A binder for this site on a TonB family protein from Fluviicola faces a mixed chemical problem. Hydrophobic helix side chains lie near polar strand residues and charged loops, so covering the nonpolar surface also means finding partners for polar groups that lose contact with water.

Target: MKLKNLVLISAIQFICGTAFTQTTEWEAAPPPTQEAESKTKKPTVNESGEVFYDIVDEGAEFPGGLGALKKYMSENLTYPQIALEKGISGKCFIQVYILKDGSISNVAVKKGVADCPECDAEAVRMVKGMPKWIPAKINGQVVNSTYNLPVTFKLN

Starting nanobody: QVQLVESGGGSVQAGGSLRLSCAASGSISVFQILGWFRQAPGKEREGVAALDQLEDSTYYANSVKGRFTVSLDNAKNTVYLQMNSLKPEDTALYYCAALRDDNGDELDEKYYKYWGQGTQVTVSA

Here is the predicted structure of the unmutated complex.
Amino acid sequence: MKLKNLVLISAIQFICGTAFTQTTEWEAAPPPTQEAESKTKKPTVNESGEVFYDIVDEGAEFPGGLGALKKYMSENLTYPQIALEKGISGKCFIQVYILKDGSISNVAVKKGVADCPECDAEAVRMVKGMPKWIPAKINGQVVNSTYNLPVTFKLN
Amino acid sequence: QVQLVESGGGSVQAGGSLRLSCAASGSISVFQILGWFRQAPGKEREGVAALDQLEDSTYYANSVKGRFTVSLDNAKNTVYLQMNSLKPEDTALYYCAALRDDNGDELDEKYYKYWGQGTQVTVSA
């Protein structure tokens, strides 16, 4: 009689206890699935011992936001002539190292455009020419951080 | 703190269509990447689709390519997943997720920091 009719109370207890375990099991917060321990949770340390965070509370931002970043890139990226002649297109992934004062201290190519070192060099040049960014924060404190920026070379 | 809220889930027969919505409590334009993930009971969560606002690019899992379309309406602060030609295999809890930057693998959940609570999609044979 009971467990069927008013019983859902008991089923709740069996399944997960009241609300907190049941919800957690099916809507499980997406834990970062880390295959390599050094890639996402730990900060990057450069040759000078400076610590750069990739997981922050407030991310670094290009001045004026994503729209301004898009405009800067469209106005400042030059398609290398040799890539145009060869019909090369692709996406270059740049890691930008942003200091607490918003200046860019380093620019690294994480993944370049296949067969186009000139594309990679142009992406780096463009990023090095950027204005100061708004720095990242952890617990309200400015920190050095990284920003992963795709730079696309596309033929129209 | 931006929150993502999915809606539009439900039950549908195989071959049918659904459109999922994901509304942001703050401006969605702060995120470079907006993604959709799904998890069927007893399976690992998998990336379904993603949209890059900086590059105007879209990405799809092979299992949904040609059937699903991700899109964005900045004026409504909402990202959509149009799901056509639904199959029983598409039955899952679907999550909206977001990133402020792009680290080169737009369908890998480990890079996404912002997540919704999920909306259920059930496809009957």

All structures and mutational effects here are computed rather than measured. Each mutant is made from, and compared with, the best design so far, called the incumbent. CDR1, CDR2 and CDR3 are the binder's three recognition loops, and residues are numbered sequentially along each chain.

## Mutant 1: position 102

Asp102→Ser is predicted to make no real difference to binding. In CDR3, the aspartate rests against target Pro150 and shares a backbone hydrogen bond with target Asn148. Serine keeps only the proline contact, yet the carboxylate appears dispensable. The starting design remains the incumbent.

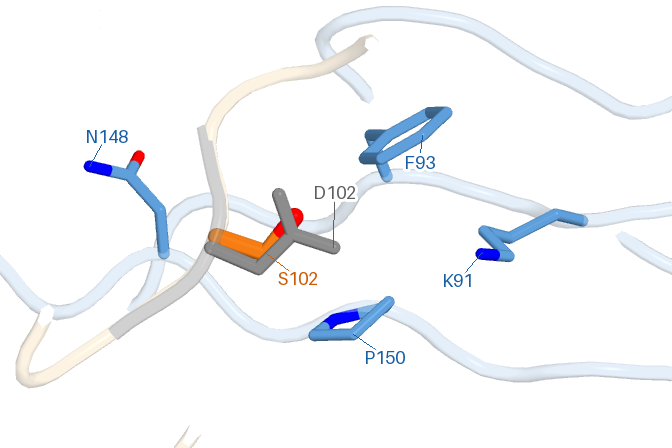
Asp102→Ser near target Asn148 and Pro150, with the old side chain gray, the new one orange and target residues blue. Only one of the repeated predictions is pictured each time, with dashes for its possible hydrogen bonds; the discussion ignores those that don't recur across predictions.

## Mutant 2: positions 29, 54 and 102

For Ser29→Tyr/Leu54→Met/Asp102→Trp, the prediction is that binding deteriorates. In the incumbent, CDR1's Ser29 only grazes target Leu66, whereas CDR2's Leu54 nestles among target Leu66, Leu69, Lys70, Met73 and Pro150. The mutant cannot be placed reliably, and no single mutation can be blamed. It is discarded.

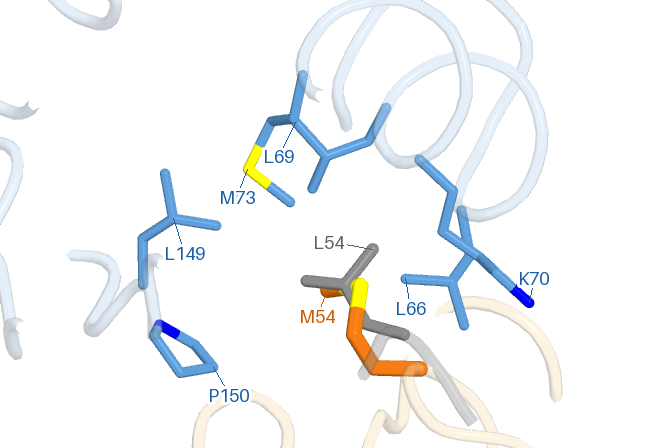
Leu54→Met beside target Leu66, Leu69, Met73 and Pro150.

## Mutant 3: position 54

Leu54→Ser greatly weakens predicted affinity and is rejected. No dependable pose emerges, but the old contacts suggest a reason: a small hydroxyl side chain cannot cover the hydrophobic patch that leucine occupies between the target's helix and Pro150.

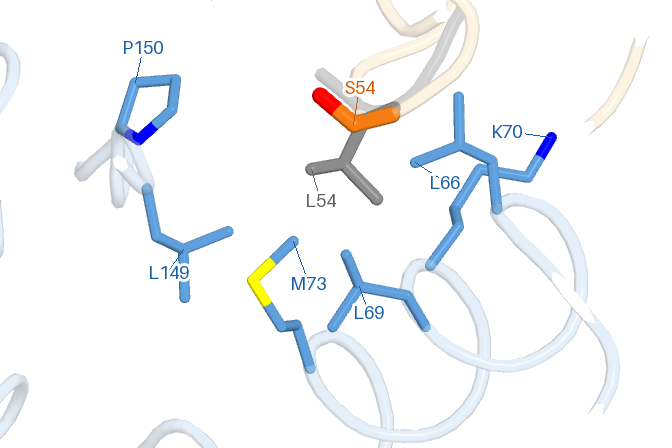
Leu54→Ser among target Leu66, Leu69, Lys70, Met73 and Pro150.

## Mutant 4: position 101

After Asp101→Ser, the binder is expected to match the incumbent in affinity. This CDR3 residue still lies against target Tyr147 and Asn148 but gives up its hydrogen bonds to the latter, while binder Leu54 loses touch with target Met73. Those bonds may do little more than repay the cost of dehydrating aspartate. The incumbent stays.

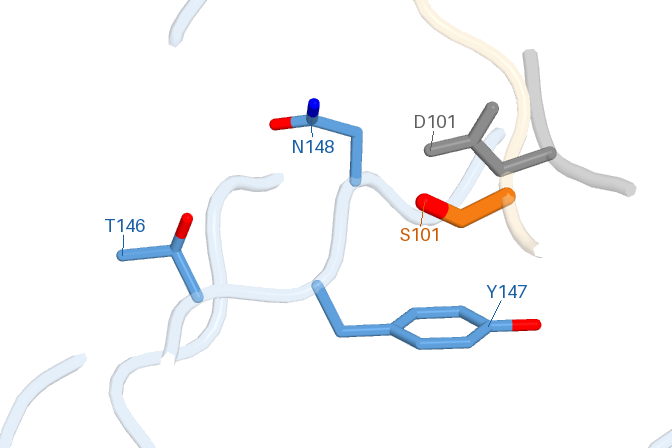
Asp101→Ser beside target Thr146, Tyr147 and Asn148.

## Mutant 5: position 54

Upon Leu54→Phe, the complex is predicted to form less readily, so leucine stays. The mutant has no trustworthy pose. Since phenylalanine is also hydrophobic, the patch seems to select for shape too, suiting a branched aliphatic group better than a larger, flat ring.

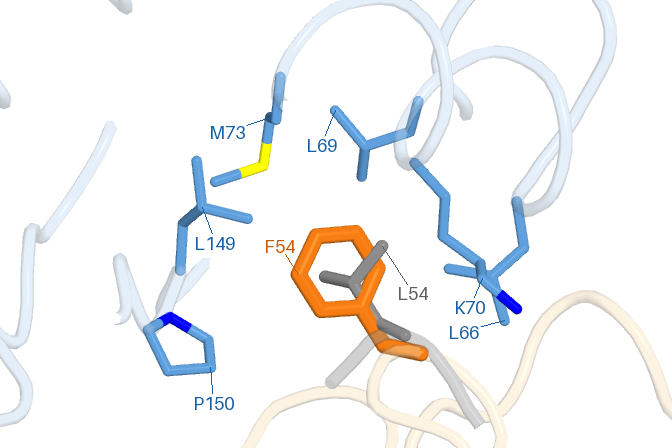
Leu54→Phe near target Leu66, Leu69, Met73 and Pro150.

## Mutant 6: positions 54, 56 and 59

Leu54→Phe/Asp56→Gly/Tyr59→Leu is expected to impair binding severely and is dropped. Besides replacing the leucine, it removes the CDR2 side chains that hold two target lysines: Asp56 forms a salt bridge with Lys70, and Tyr59 a hydrogen bond with Lys91. That may explain why it fares worse than phenylalanine alone, though its pose is too uncertain to tell.

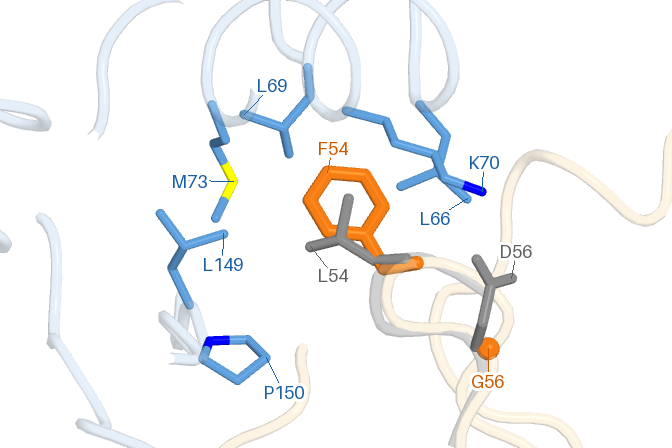
Leu54→Phe/Asp56→Gly laid onto the earlier design's pose, near target Leu66, Lys70 and Pro150.

## Mutant 7: position 113

For Lys113→Arg, the computed verdict is that binding improves. The CDR3 lysine has no stable partner, whereas arginine lies against target Gln34 and Ile55, perhaps because its flat guanidinium offers a broader packing surface. Binder framework residue Arg45 also gains a hydrogen bond to the backbone of target Ala29. This mutant becomes the incumbent.

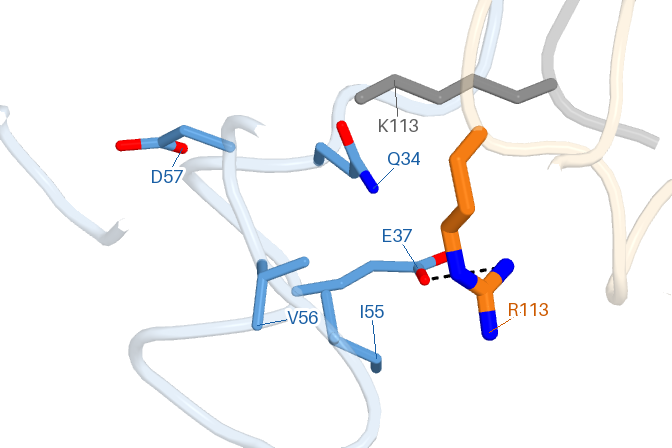
Lys113→Arg near target Gln34, Ile55 and Asp57.

## Mutant 8: positions 30, 112 and 114

Val30→Ile/Tyr112→Phe/Tyr114→Arg weakens modelled affinity and is set aside. Binder positions 30 and 112 make little or no contact before or after. In CDR3, Arg114 preserves tyrosine's hydrogen bond to target Gln34 but not its packing, and binder Glu55 leaves target Pro150. Reduced packing is a plausible cause, but the mutations are not separated.

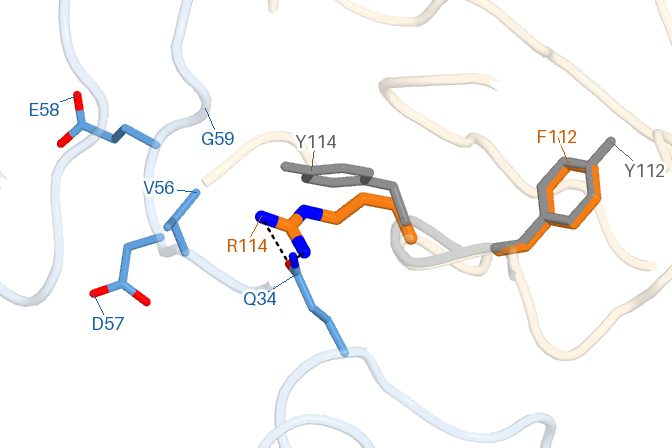
Tyr112→Phe/Tyr114→Arg near target Gln34, Asp57 and Glu58.

## Mutant 9: position 101

After Asp101→Glu, the binder is expected to lose affinity relative to the incumbent, which stays. Glutamate still hydrogen-bonds to target Asn148 but loses the bond to that residue's backbone and the contact with target Tyr147. Binder Leu54 and Tyr114 also lose packing against target Met73 and Gln34, respectively, suggesting that the longer side chain disturbs the wider fit.

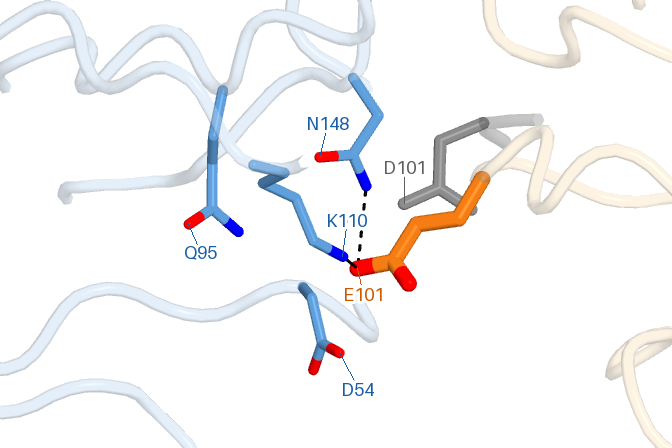
Asp101→Glu near target Asp54, Gln95, Lys110 and Asn148, with the old binder laid onto the new pose.

## Mutant 10: position 113

Upon Arg113→Ala, the modelled complex forms less readily. Alanine merely brushes target Glu37, forfeiting the packing against target Gln34 and Ile55, and binder Arg45 loses its bond to target Ala29. Reach seems to matter, although the earlier lysine implies that length and charge are insufficient. Arginine is retained.

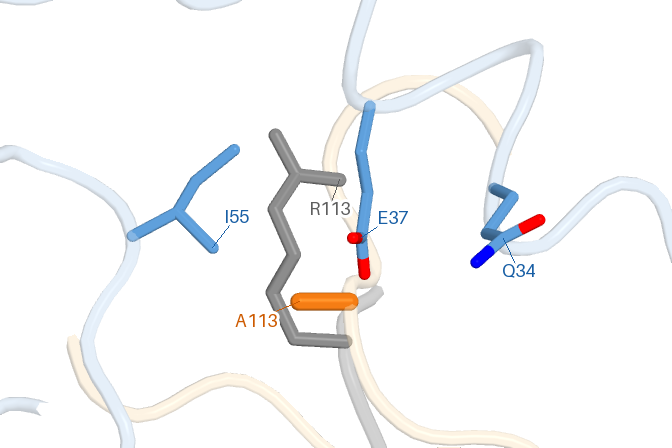
Arg113→Ala near target Gln34, Glu37 and Ile55.

## Mutant 11: positions 53, 100 and 113

Gln53→Arg/Arg100→Pro/Arg113→Leu is predicted to impair binding and is not kept. Binder position 53 still meets target Leu66, and Leu113 keeps target Ile55 while trading Gln34 for Lys41. Proline, which restricts the backbone and lacks an amide hydrogen, loses position 100's contact with target Gly59 and its backbone hydrogen bond to target Tyr147. Framework contacts with target Ala28 and Ala29 also vanish. Any of these changes could contribute.

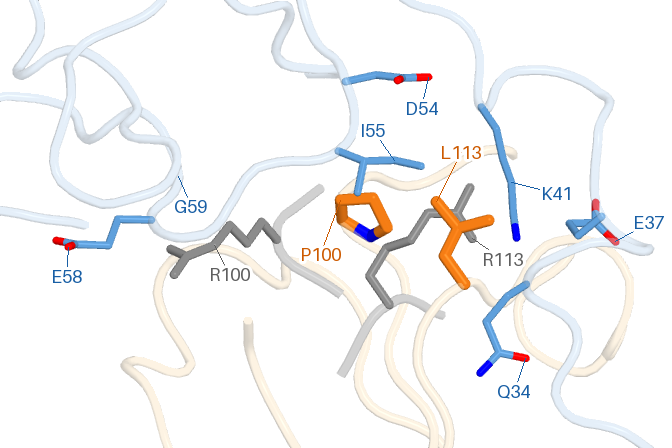
Arg100→Pro/Arg113→Leu near target Gln34, Lys41, Ile55 and Gly59.

## Mutant 12: position 56

For Asp56→Ser, the prediction is that binding holds steady. The salt bridge to target Lys70 becomes a hydrogen bond, so a neutral polar partner apparently serves this lysine about as well. The incumbent keeps its aspartate.

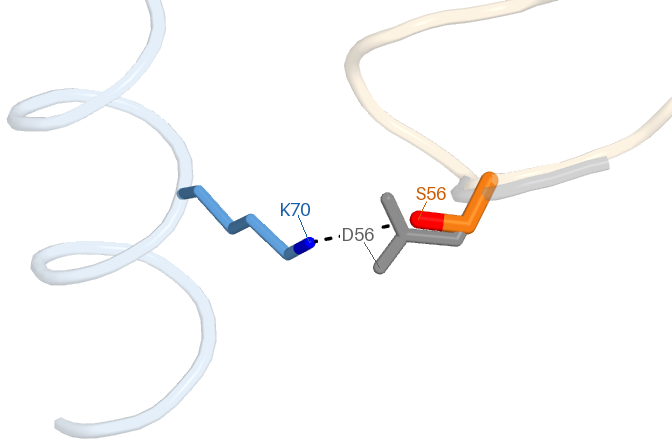
Asp56→Ser beside target Lys70.

## Mutant 13: positions 29, 56 and 101

Ser29→Arg/Asp56→Glu/Asp101→Gly leaves predicted affinity about as it is and is not adopted. Binder position 29 remains peripheral, and Glu56 preserves the salt bridge to target Lys70. Glycine nearly abandons target Tyr147 and Asn148, and the framework releases target Ala28 and Ala29. Binder Asn103 now meets target Asn148, possibly compensating.

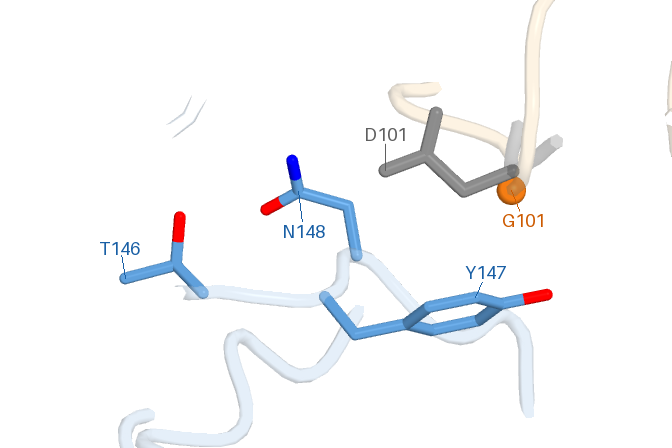
Asp101→Gly beside target Thr146, Tyr147 and Asn148.

## Mutant 14: positions 30, 104 and 113

After Val30→Asp/Gly104→Ala/Arg113→Thr, the binder shows a computed loss of affinity, and the incumbent stands. Positions 30 and 104 lose faint contacts with target Glu61 and Phe93, respectively. Threonine scarcely reaches target Ile55, and neither it nor binder Tyr114 packs against target Gln34. This echoes alanine at 113, though the other mutations may share the blame.

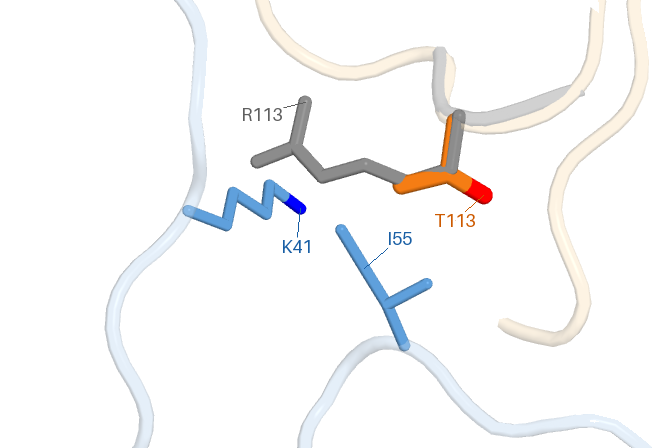
Arg113→Thr near target Lys41 and Ile55, with the old binder laid onto the new pose.

## Mutant 15: position 55

Upon Glu55→Asp, the complex is predicted to form more readily. The shorter CDR2 side chain leaves target Pro150, keeps its hydrogen bond to target Thr152 and gains a salt bridge with target Lys91, as does binder Asp52. Since charge is unchanged, better placement of the carboxylate is the likely cause. Asp55 joins Arg113 in the incumbent.

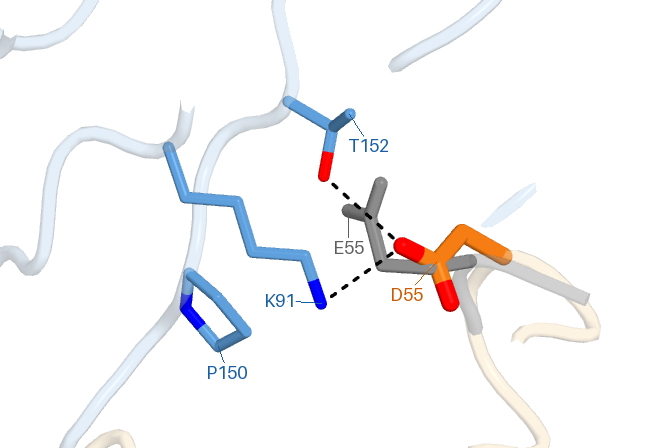
Glu55→Asp beside target Lys91, Pro150 and Thr152.

## Mutant 16: positions 32, 101 and 102

Gln32→Arg/Asp101→Ser/Asp102→Ser is predicted to improve binding greatly, and all three mutations enter the incumbent. The pose shifts. In CDR1, Arg32 keeps glutamine's hydrogen bond to target Tyr147 and adds one to the backbone of target Asn148. Binder Ser101 leaves that asparagine, lying against target Gly59 and Tyr147 and bonding to the backbone of target Ala60. Binder Ser102 retains the backbone bond with target Asn148, while positions 32 and 102 both release target Pro150.

Elsewhere, binder Arg100 meets target Glu61 and binder Asn103 engages target Asp54 and Thr146, while the framework leaves target Ala28 and Ala29. A less negative binder may sit more easily beside the target's acidic loop. Each serine alone has little effect in the starting design, but Arg32 is never tested alone, so credit belongs to the combination.

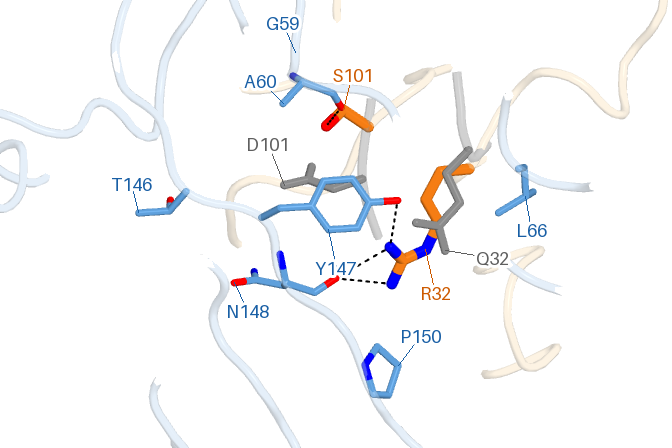
Gln32→Arg/Asp101→Ser near target Gly59, Ala60, Tyr147 and Asn148.

## Mutant 17: position 30

For Val30→Ser, the computed result is that binding deteriorates, so valine stays. Neither residue touches the target consistently, so direct contacts do not explain the loss. The pose shifts, and binder Arg100 loses its salt bridge with target Glu61, although binder Arg113 gains contact with target Gln34. Valine may help by supporting the shape of CDR1.

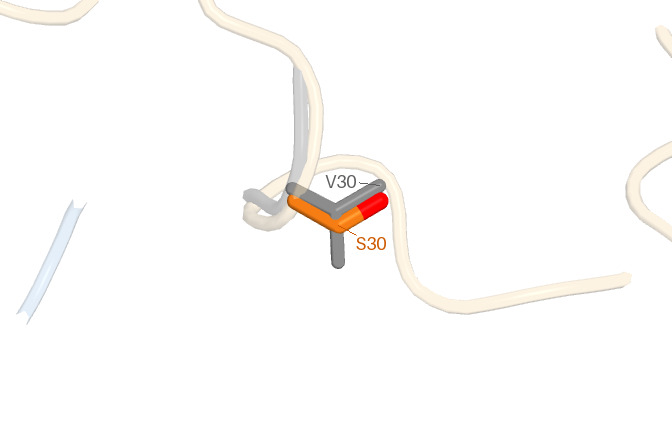
Val30→Ser, with no target residue close enough to be drawn.

## Mutant 18: positions 30, 100 and 109

Val30→Ser/Arg100→Ser/Glu109→Pro weakens predicted affinity and is rejected. In a shifted pose, binder Ser100 only skims target Gly59, without arginine's salt bridge to target Glu61. Position 109 loses a faint contact with target Pro32, and binder Ser101 loses its bond to target Ala60. Because Val30→Ser is unfavorable alone, the cost of the other mutations is unknown.

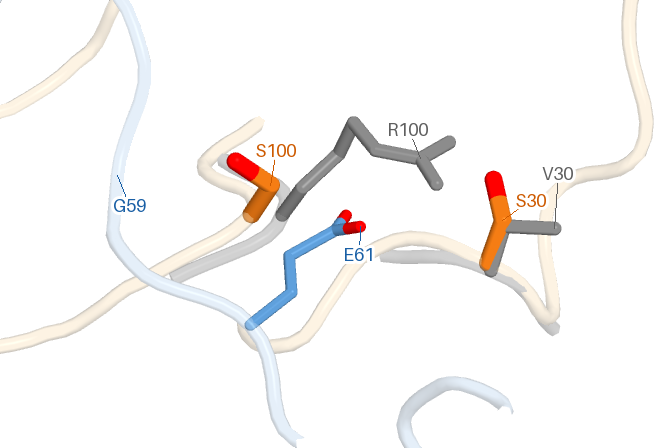
Val30→Ser/Arg100→Ser, shown with target Gly59 and Glu61.

## The resulting design

The best design is mutant 16, carrying Gln32→Arg/Glu55→Asp/Asp101→Ser/Asp102→Ser/Lys113→Arg. It is predicted to bind far better than the starting nanobody, with a confidently modelled interface.

Final sequence: QVQLVESGGGSVQAGGSLRLSCAASGSISVFRILGWFRQAPGKEREGVAALDQLDDSTYYANSVKGRFTVSLDNAKNTVYLQMNSLKPEDTALYYCAALRSSNGDELDEKYYRYWGQGTQVTVSA

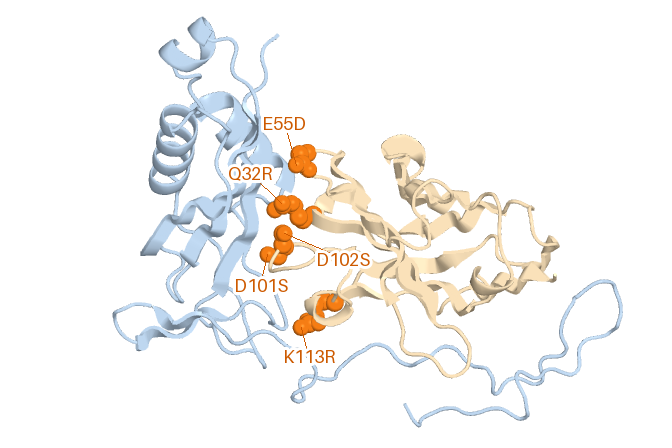
The final complex, with the target pale blue, the binder pale orange and side chains that differ from the start as orange spheres.

In CDR2, the predictions favor leucine at 54, against target Leu66, Leu69 and Pro150, and the short acid aspartate at 55, paired with target Lys91. Binder position 56 tolerates serine as well as an acid.

Along the target's Tyr147 and Asn148, they favor binder Arg32 together with small, neutral serines at 101 and 102. The rest of CDR3 holds the target's acidic loop: binder Arg100 pairs with target Glu61, while binder Asn103, Lys110 and Tyr111 cover target Asp54 and Ile55. Arginine is preferred at 113, where it finally bonds to the backbone of target Val56 and rests against target Asp57.

The predictions disfavor serine or phenylalanine at binder position 54, glutamate at 101 and truncation at 113. They also warn against replacing Val30 with serine, even though that binder residue makes no steady contact with the target.